Q: Which surface of the target does this antibody Fv cover? The target is a bacterial DUF433 domain-containing protein.

Target sequence: MAKYSPLINVSPETMSGVPVFSGTRVPIQTLFDYLKAGESIDDFLEGFPTVTREQVISLLAEFEKELIDRVA

Starting antibody: VH: EVQLVQSGAEVKKPGSSVKVSCKASGGTFSKLIISWVRQAPGQGLEWMGVIFVLGGTTNYAQKFQGRVTITADESTSTAYMELSSLRSEDTAVYYCARGDLGDSPPEYWGQGTLVTVSS VL: NFMLTQPHSVSESPGKTVTISCTRSSGSIGSNPVQWYQQRPGSAPTTVIYEDDKRPSGVPDRFSGSIDSSSNSASLTISGLKTEDEADYYCQSFDRSTSHDVFGGGTKLTVL

Modelled complex:
């Protein structure tokens, strides 16, 4: 059963339910879009200063753990 | 210099669609976050939605979900807002806006585009 | 999923001070920064206050912003009121629960 991390906020009221970093308007998808375009985490944080490095690293660590746990 | 230039006024019939353009200059377009806000005559500002240009992720106000589509074209540095199934209450001035930093609140506003919906 | 409520109109004489309130309906006003926009007739909005109490370059220091936790409100204060300050004023904040921008209903300032 998937639950949203405290690092992520998804609102049912939007009907889009776009997951964002908690306390920001920045979509989780935007981090991945930056990384896929070849941008660094530092470049991302510079463009989105309301997001903390801790949020990004913790999100990636949780995603890594879930992926590894699912395969195992 | 930062500038947002919008397309000209439009007159539309109920049931049709309108697509308003917003050409951005200044900064790197792919890194822009562009919001759309409308204002009916004599009324206040109403947030419609936002696009994160890089990747095209959008977030729409519930009121417009299903009728609004916000897009961006990196090759022309232009964002678009399309509103479908128009009604007379959609008559408004439509603004695009952006902030200085990626997720900052709107600071630079386009000049506005009047869309009139009448039979 | 909160609203920002502003008085419909306020008026005051030149040289005096006016305060425009912006009350948040649920959740703390302090949880997200508040912006204030000025809109003159026929023009796009312009920022007069951002991040609660900061002025953009070119905005006179007679414009100030503040937060009052006890009334759960933000305020825009304009001292030394001038006739060119006659405009509509909107507060704005971010709603974390919806990830949307929320605007107040707007306040018409009349300078008598």
């Amino acid at each position: 059963m998937a639950k949203y991390s405290p690092l992520i906020n998804v609102s049912p009221e939007t009907m889009s339910g776009v997951p964002v970093f908690s306390g920001t308007r920045v979509p989780i998808q935007t981090l991945f879009d930056y990384l896929k375009a070849g941008e660094s985490i530092d470049d991302f944080l510079e463009g989105f200063p309301t997001v903390t490095r801790e949020q990004v690293i913790s999100l990636l660590a949780e995603f890594e753990k879930e992926l590894i746990d699912r395969v195992a | 210099e930062v500038q947002l230039v919008q397309s000209g006024a439009e007159v539309k019939k109920p049931g049709s669609s309108v697509k308003v353009s917003c050409k951005a200059s200044g900064g790197t377009f792919s890194k822009l976050i562009i919001s759309w806000v409308r204002q009916a005559p004599g009324q206040g500002l109403e947030w419609m939605g936002v696009i994160f240009v890089l990747g095209g992720t959008t977030n729409y106000a519930q009121k417009f979900q299903g009728r609004v589509t916000i897009t961006a074209d990196e090759s022309t540095s232009t964002a678009y807002m399309e509103l479908s199934s128009l009604r007379s209450e959609d008559t408004a001035v439509y603004y695009c806006a952006r902030g200085d930093l990626g997720d900052s609140p709107p600071e630079y506003w386009g000049q506005g585009t009047l869309v009139t919906v009448s039979s | 999923n909160f609203m920002l409520t502003q008085p419909h109109s306020v008026s005051e004489s030149p040289g005096k001070t006016v305060t425009i309130s912006c009350t948040r309906s649920s959740g703390s006003i302090g949880s997200n920064p508040v912006q204030w926009y000025q809109q003159r007739p026929g023009s796009a909005p312009t920022t007069v206050i951002y991040e609660d109490d900061k002025r953009p370059s070119g905005v006179p220091d007679r414009f100030s912003g503040s937060i009052d936790s006890s009334s759960n409100s933000a305020s825009l204060t304009i001292s030394g009121l001038k006739t060119e300050d006659e405009a509509d004023y909107y507060c704005q904040s971010f709603d974390r629960s919806t990830s949307h921008d929320v605007f107040g209903g707007g306040t018409k300032l009349t300078v008598l």

A: It covers several loops and neighboring helices. The heavy chain lies over a largely hydrophobic patch formed by target V26, P27, Y34, F48 and P49, while light CDR3 reaches target N9, S11 and E13. Both chains meet at target R25. Numbering is sequential along each chain, and antibody residues are marked heavy or light. All structures and outcomes here are computed, and none is measured in an assay.

Q: Each step is compared with the parent, the best design so far. What does heavy F52Y+T57V do?

A: It ranks lower than the starting design, which remains the parent. Heavy F52 rests against target R25, V26, P27 and F48, and heavy T57 against P27. One swap adds a hydroxyl and the other removes one, but the variant has no reliable pose to show which matters.

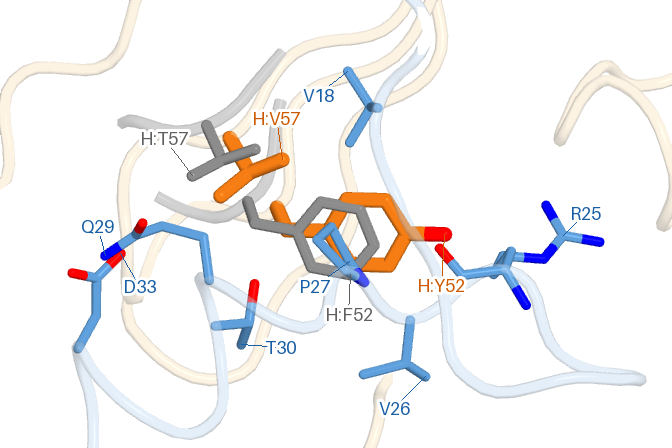
Heavy F52Y+T57V overlaid on the parent's pose, with old side chains gray, new ones orange and target residues, including R25 and P27, blue. Throughout, dashed lines are the polar contacts of just the one model drawn; the discussion ignores those that don't recur across predictions.

Q: What about heavy K31N+L54N+L101K+D103K?

A: This is predicted to weaken binding. In the parent, heavy K31 forms a salt bridge with target E39, the two leucines cover target Y34, A37 and P49, and heavy D103 hydrogen-bonds to target T50. Losing hydrophobic cover or placing a lysine beside target R25 could each be costly.

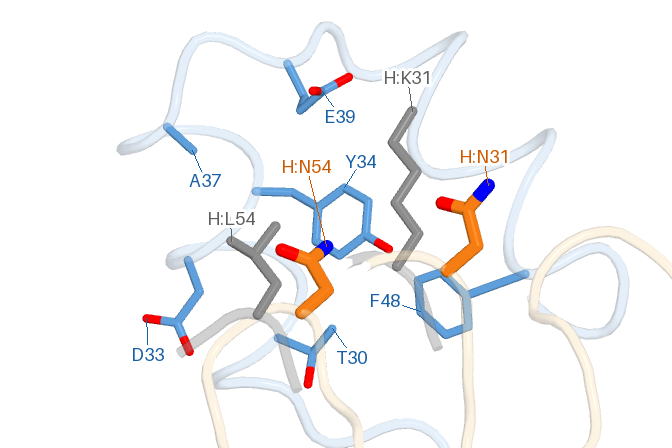
Heavy K31N+L54N overlaid on the parent's pose, near target Y34, A37 and E39.

Q: And heavy L54F+G102E with light H100E+D101E?

A: It comes out far behind in the prediction, with no dependable pose. Heavy G102 makes a backbone-to-backbone hydrogen bond with target G47, a close approach that a side chain might hinder. Light D101 pairs with target R25, and glutamate keeps the charge but changes the reach. Light H100 only grazes target T14. No single swap can be blamed.

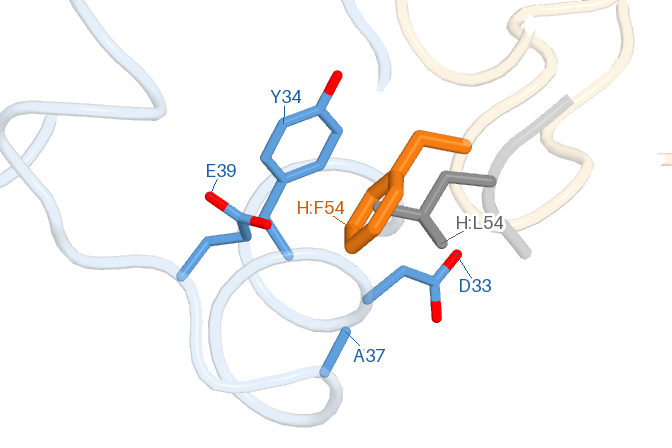
Heavy L54F superimposed on the parent's pose, beside target D33, Y34 and A37.

Q: How does heavy T57L with light S97D fare?

A: The pair is predicted to be strongly deleterious. Leucine may be too bulky where heavy T57 meets target P27. Light S97 bonds to target S11 through its own backbone, so that contact does not readily explain a side-chain effect.

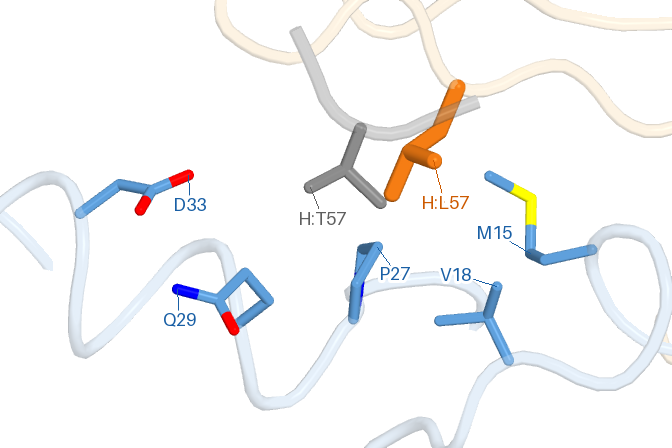
Heavy T57L with target V18, P27 and Q29.

Q: What happens with heavy L101I and light D101P?

A: They are predicted to destabilize the complex. Heavy L101 leans on target P49, and isoleucine keeps it hydrophobic. Proline cannot replace the salt bridge from light D101 to target R25 and may distort the loop, making it the likelier cause.

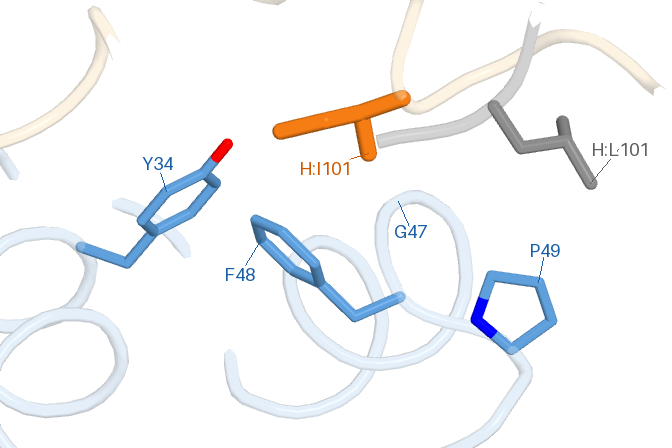
Heavy L101I overlaid on the parent's pose, near target G47, F48 and P49.

Q: And heavy K31V+F52M+G55K with light S97Q?

A: This ranks far lower and cannot be placed on the target with confidence. It removes the charge facing target E39 and the aromatic ring against target P27 and F48. It also adds a long side chain where heavy G55 skims target D33. These effects cannot be separated.

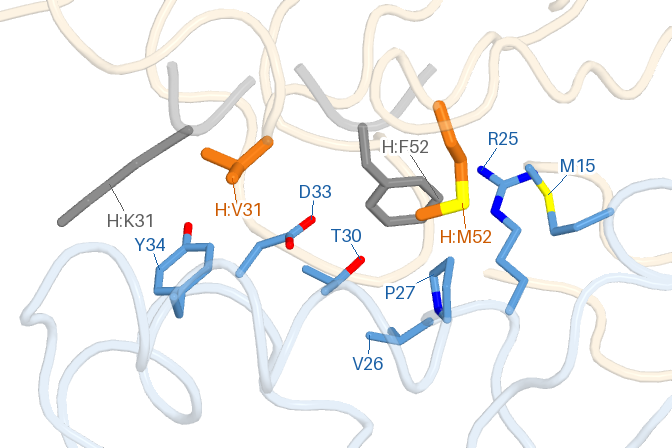
Heavy K31V+F52M with target R25, P27 and Y34.

Q: What does heavy F52M+T57I give?

A: It is predicted to weaken binding greatly. Both original residues touch target P27. A flexible methionine and a larger branched neighbor may fit that proline less well than a flat ring and a small threonine.

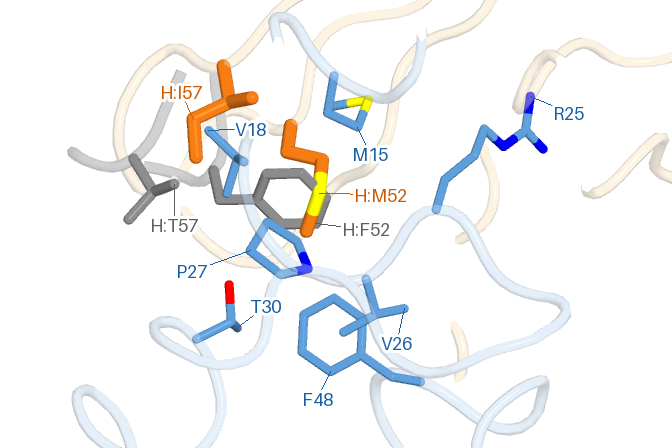
Heavy F52M+T57I around target V26, P27 and F48.

Q: How about heavy I33W with light D101Q?

A: The prediction puts it far behind. Heavy I33 sits against target F48, where tryptophan may not have room. Glutamine at light 101 also gives up the charge that complements target R25. Either could account for the drop.

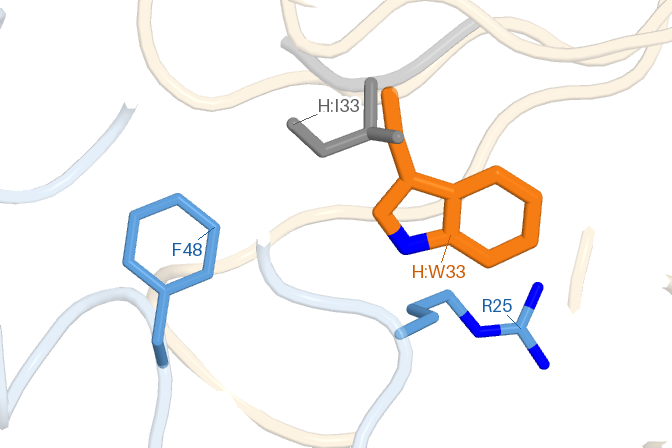
Heavy I33W superimposed on the parent's pose, with target R25 and F48.

Q: And heavy D103N with light D101S?

A: Together they are predicted to destabilize the complex severely. Both aspartates contact target R25, and heavy D103 also lies against target V26, F48 and T50. Asparagine roughly preserves shape, so lost negative charge around the arginine is a plausible explanation.

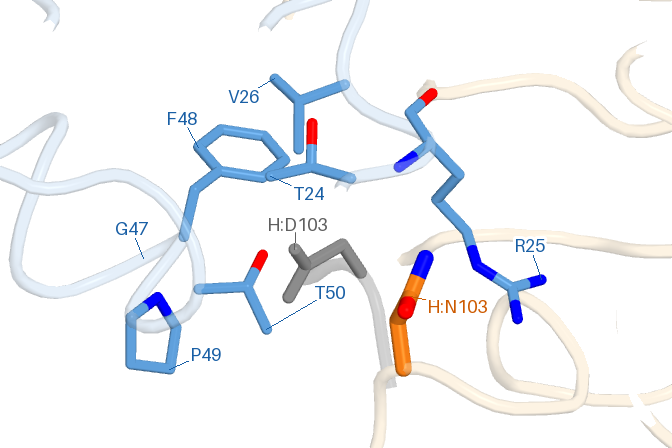
Heavy D103N overlaid on the parent's pose, among target R25, F48 and T50.

Q: What about heavy N59T+D103K?

A: It too ranks far lower. Heavy N59 has only a glancing contact with target T14, so suspicion falls on the lysine. It brings positive charge near target R25 and cannot accept a hydrogen bond from target T50.

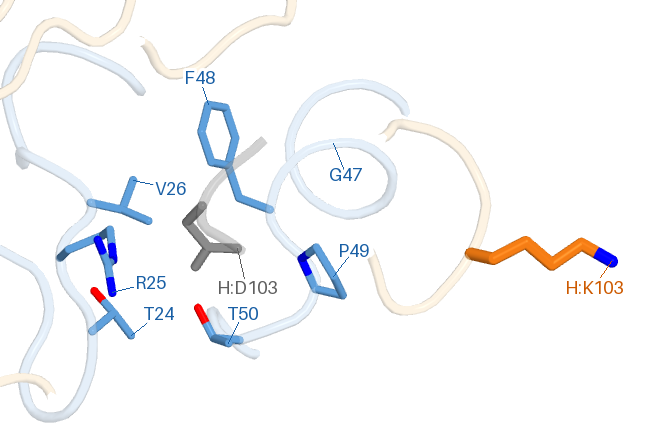
Heavy D103K placed on the parent's pose, near target R25, V26 and T50.

Q: How does heavy L54I with light H100S compare?

A: It is predicted to be neutral, so the starting design is still the parent. Heavy I54 keeps target Y34 and trades A37 for D33. Light S100 loses a marginal contact with target T14, and heavy F52 no longer rests on target R25. Both swapped positions appear to allow some variation.

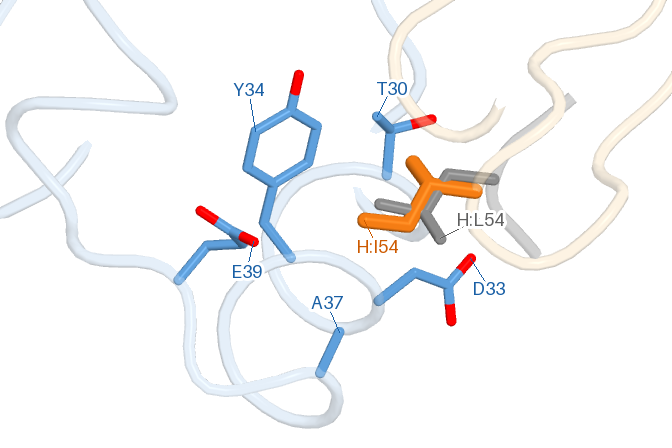
Heavy L54I beside target D33, Y34 and A37.

Q: And heavy L101G with light T98V?

A: It ranks level with the parent and is not kept. Heavy G101 gives up target P49 and just brushes G47, while light V98 lies against target E13 as threonine does. The leucine therefore seems dispensable, unless the valine offsets its loss.

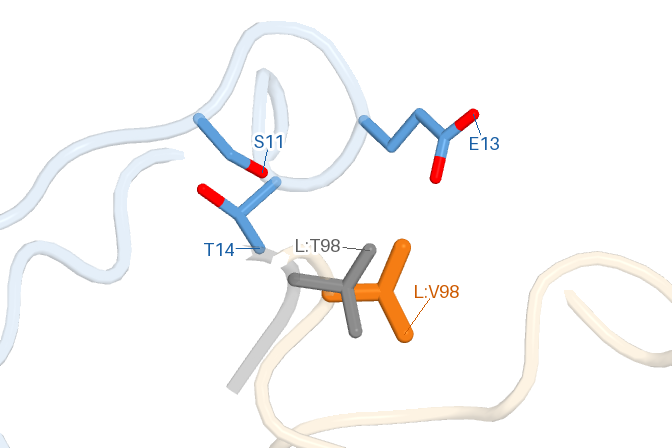
Light T98V with target S11, E13 and T14.

Q: What does heavy F52Y+L54M+L101S with light S99V do?

A: It is predicted to strengthen binding and becomes the parent. Heavy Y52 keeps its ring against target P27 and F48 and hydrogen-bonds to the backbone of R25. Heavy M54 spreads along the target helix, adding D33 to Y34 and A37. Light V99 settles against target V20 and R25, where serine makes little contact. Heavy S101 shifts from target P49 to G47, and heavy D103 loses its packing against target R25.

The new hydrogen bond and hydrophobic contacts may explain the gain, though no swap is isolated. Heavy F52Y also appears in the losing pair with heavy T57V, so the accompanying swaps matter.

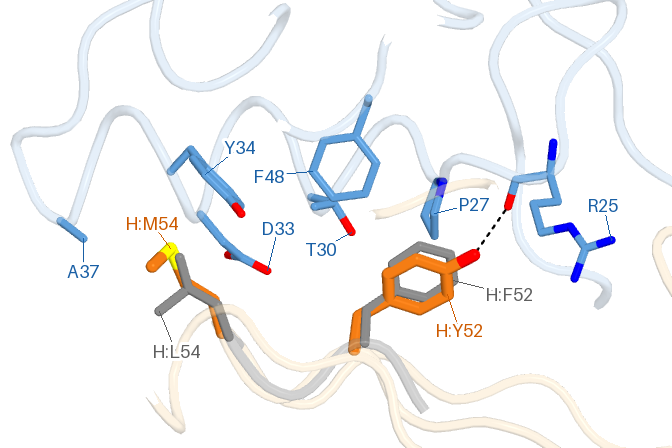
Heavy F52Y+L54M with target R25, P27, D33, Y34 and F48.

Q: From this parent, what about heavy Y52L with light F94Y+R96Y+S97F?

A: It is predicted to be highly deleterious, and no trustworthy pose emerges. Leucine has neither the ring nor the hydroxyl of heavy Y52. The light swaps also put new aromatic side chains where the loop meets target S11, G23, T24 and R25, which may crowd it.

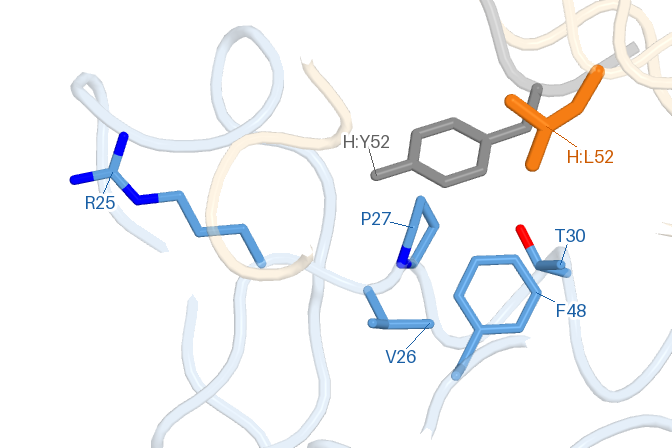
Heavy Y52L among target R25, P27 and F48.

Q: And heavy I33V with light R96S?

A: This comes out far ahead in the prediction, and both swaps carry forward. Heavy V33 still touches target F48. Light R96 lies against target G23 and bonds to its backbone, whereas light S96 merely grazes target N9. The gains appear elsewhere: heavy N59 meets target V18, heavy S101 reaches target P49, and heavy D103 regains target R25. Smaller side chains may let the interface seat better, or losing a positive charge near target R25 may help.

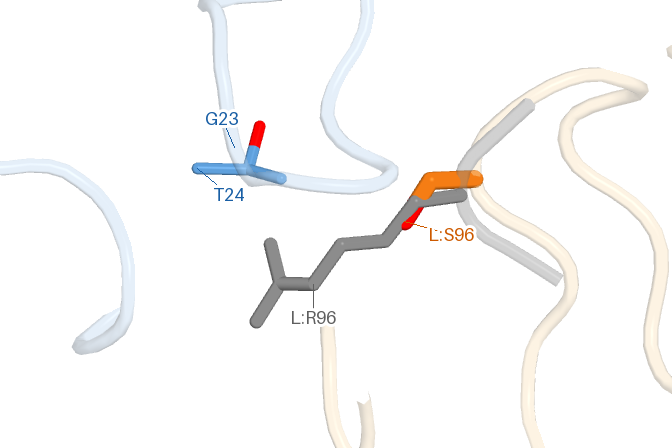
Light R96S beside target G23 and T24.

Q: What follows from heavy D103S with light F94N+S96G+S97D?

A: It ranks lower, so the parent stands. Heavy S103 keeps the hydrogen bonds to target T50 but loses R25 and V26. Light N94 hardly reaches target R25, which the phenylalanine covers, and light G96 makes only faint contacts. Light D97 trades the bond to target S11 for bonds to N9 and the G23 backbone, while light V99 loses target V20. The new bonds apparently do not make up for the lost packing.

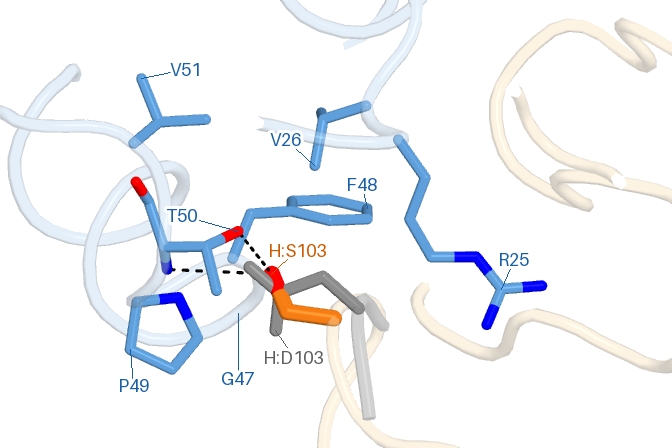
Heavy D103S with target R25, F48, P49 and T50.

Q: Which design is best overall?

A: The one carrying heavy I33V+F52Y+L54M+L101S and light R96S+S99V. It ranks far higher than the start, and its interface is predicted with confidence.

Final sequence: VH: EVQLVQSGAEVKKPGSSVKVSCKASGGTFSKLVISWVRQAPGQGLEWMGVIYVMGGTTNYAQKFQGRVTITADESTSTAYMELSSLRSEDTAVYYCARGDSGDSPPEYWGQGTLVTVSS VL: NFMLTQPHSVSESPGKTVTISCTRSSGSIGSNPVQWYQQRPGSAPTTVIYEDDKRPSGVPDRFSGSIDSSSNSASLTISGLKTEDEADYYCQSFDSSTVHDVFGGGTKLTVL

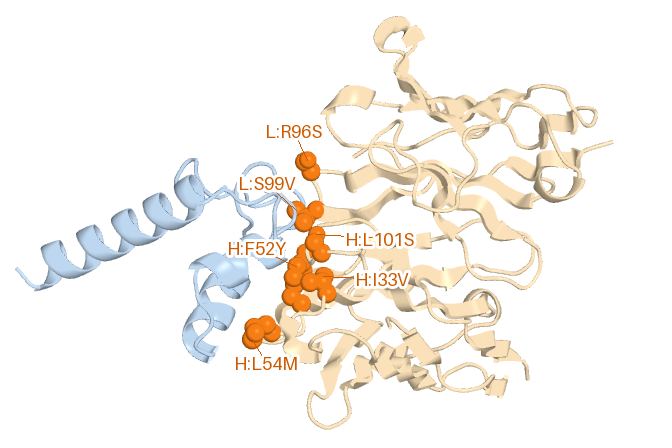
The whole final complex, with the target pale blue, the binder pale orange and side chains that differ from the start as orange spheres.

Q: What does this target want from a binder?

A: The predictions favor surrounding target R25 with acidic, aromatic and aliphatic side chains. Light D101 supplies the salt bridge, heavy D103 spans target R25 and T50, heavy Y52 bonds to the arginine's backbone, and light F94 and V99 press against it.

On the hydrophobic patch, they favor the heavy Y52 ring over target P27 and F48, compact heavy V33 and T57 alongside, and flexible heavy M54 along the helix. The best design also keeps heavy K31 paired with target E39, and the backbone bonds from heavy G102 to target G47 and light S97 to target S11. Small residues suffice at heavy 101 and light 96.

The predictions disfavor designs that replace either of those aspartates, remove the ring at heavy 52, or enlarge heavy 33 or 57. Since every step combines swaps, these preferences are inferred from combinations.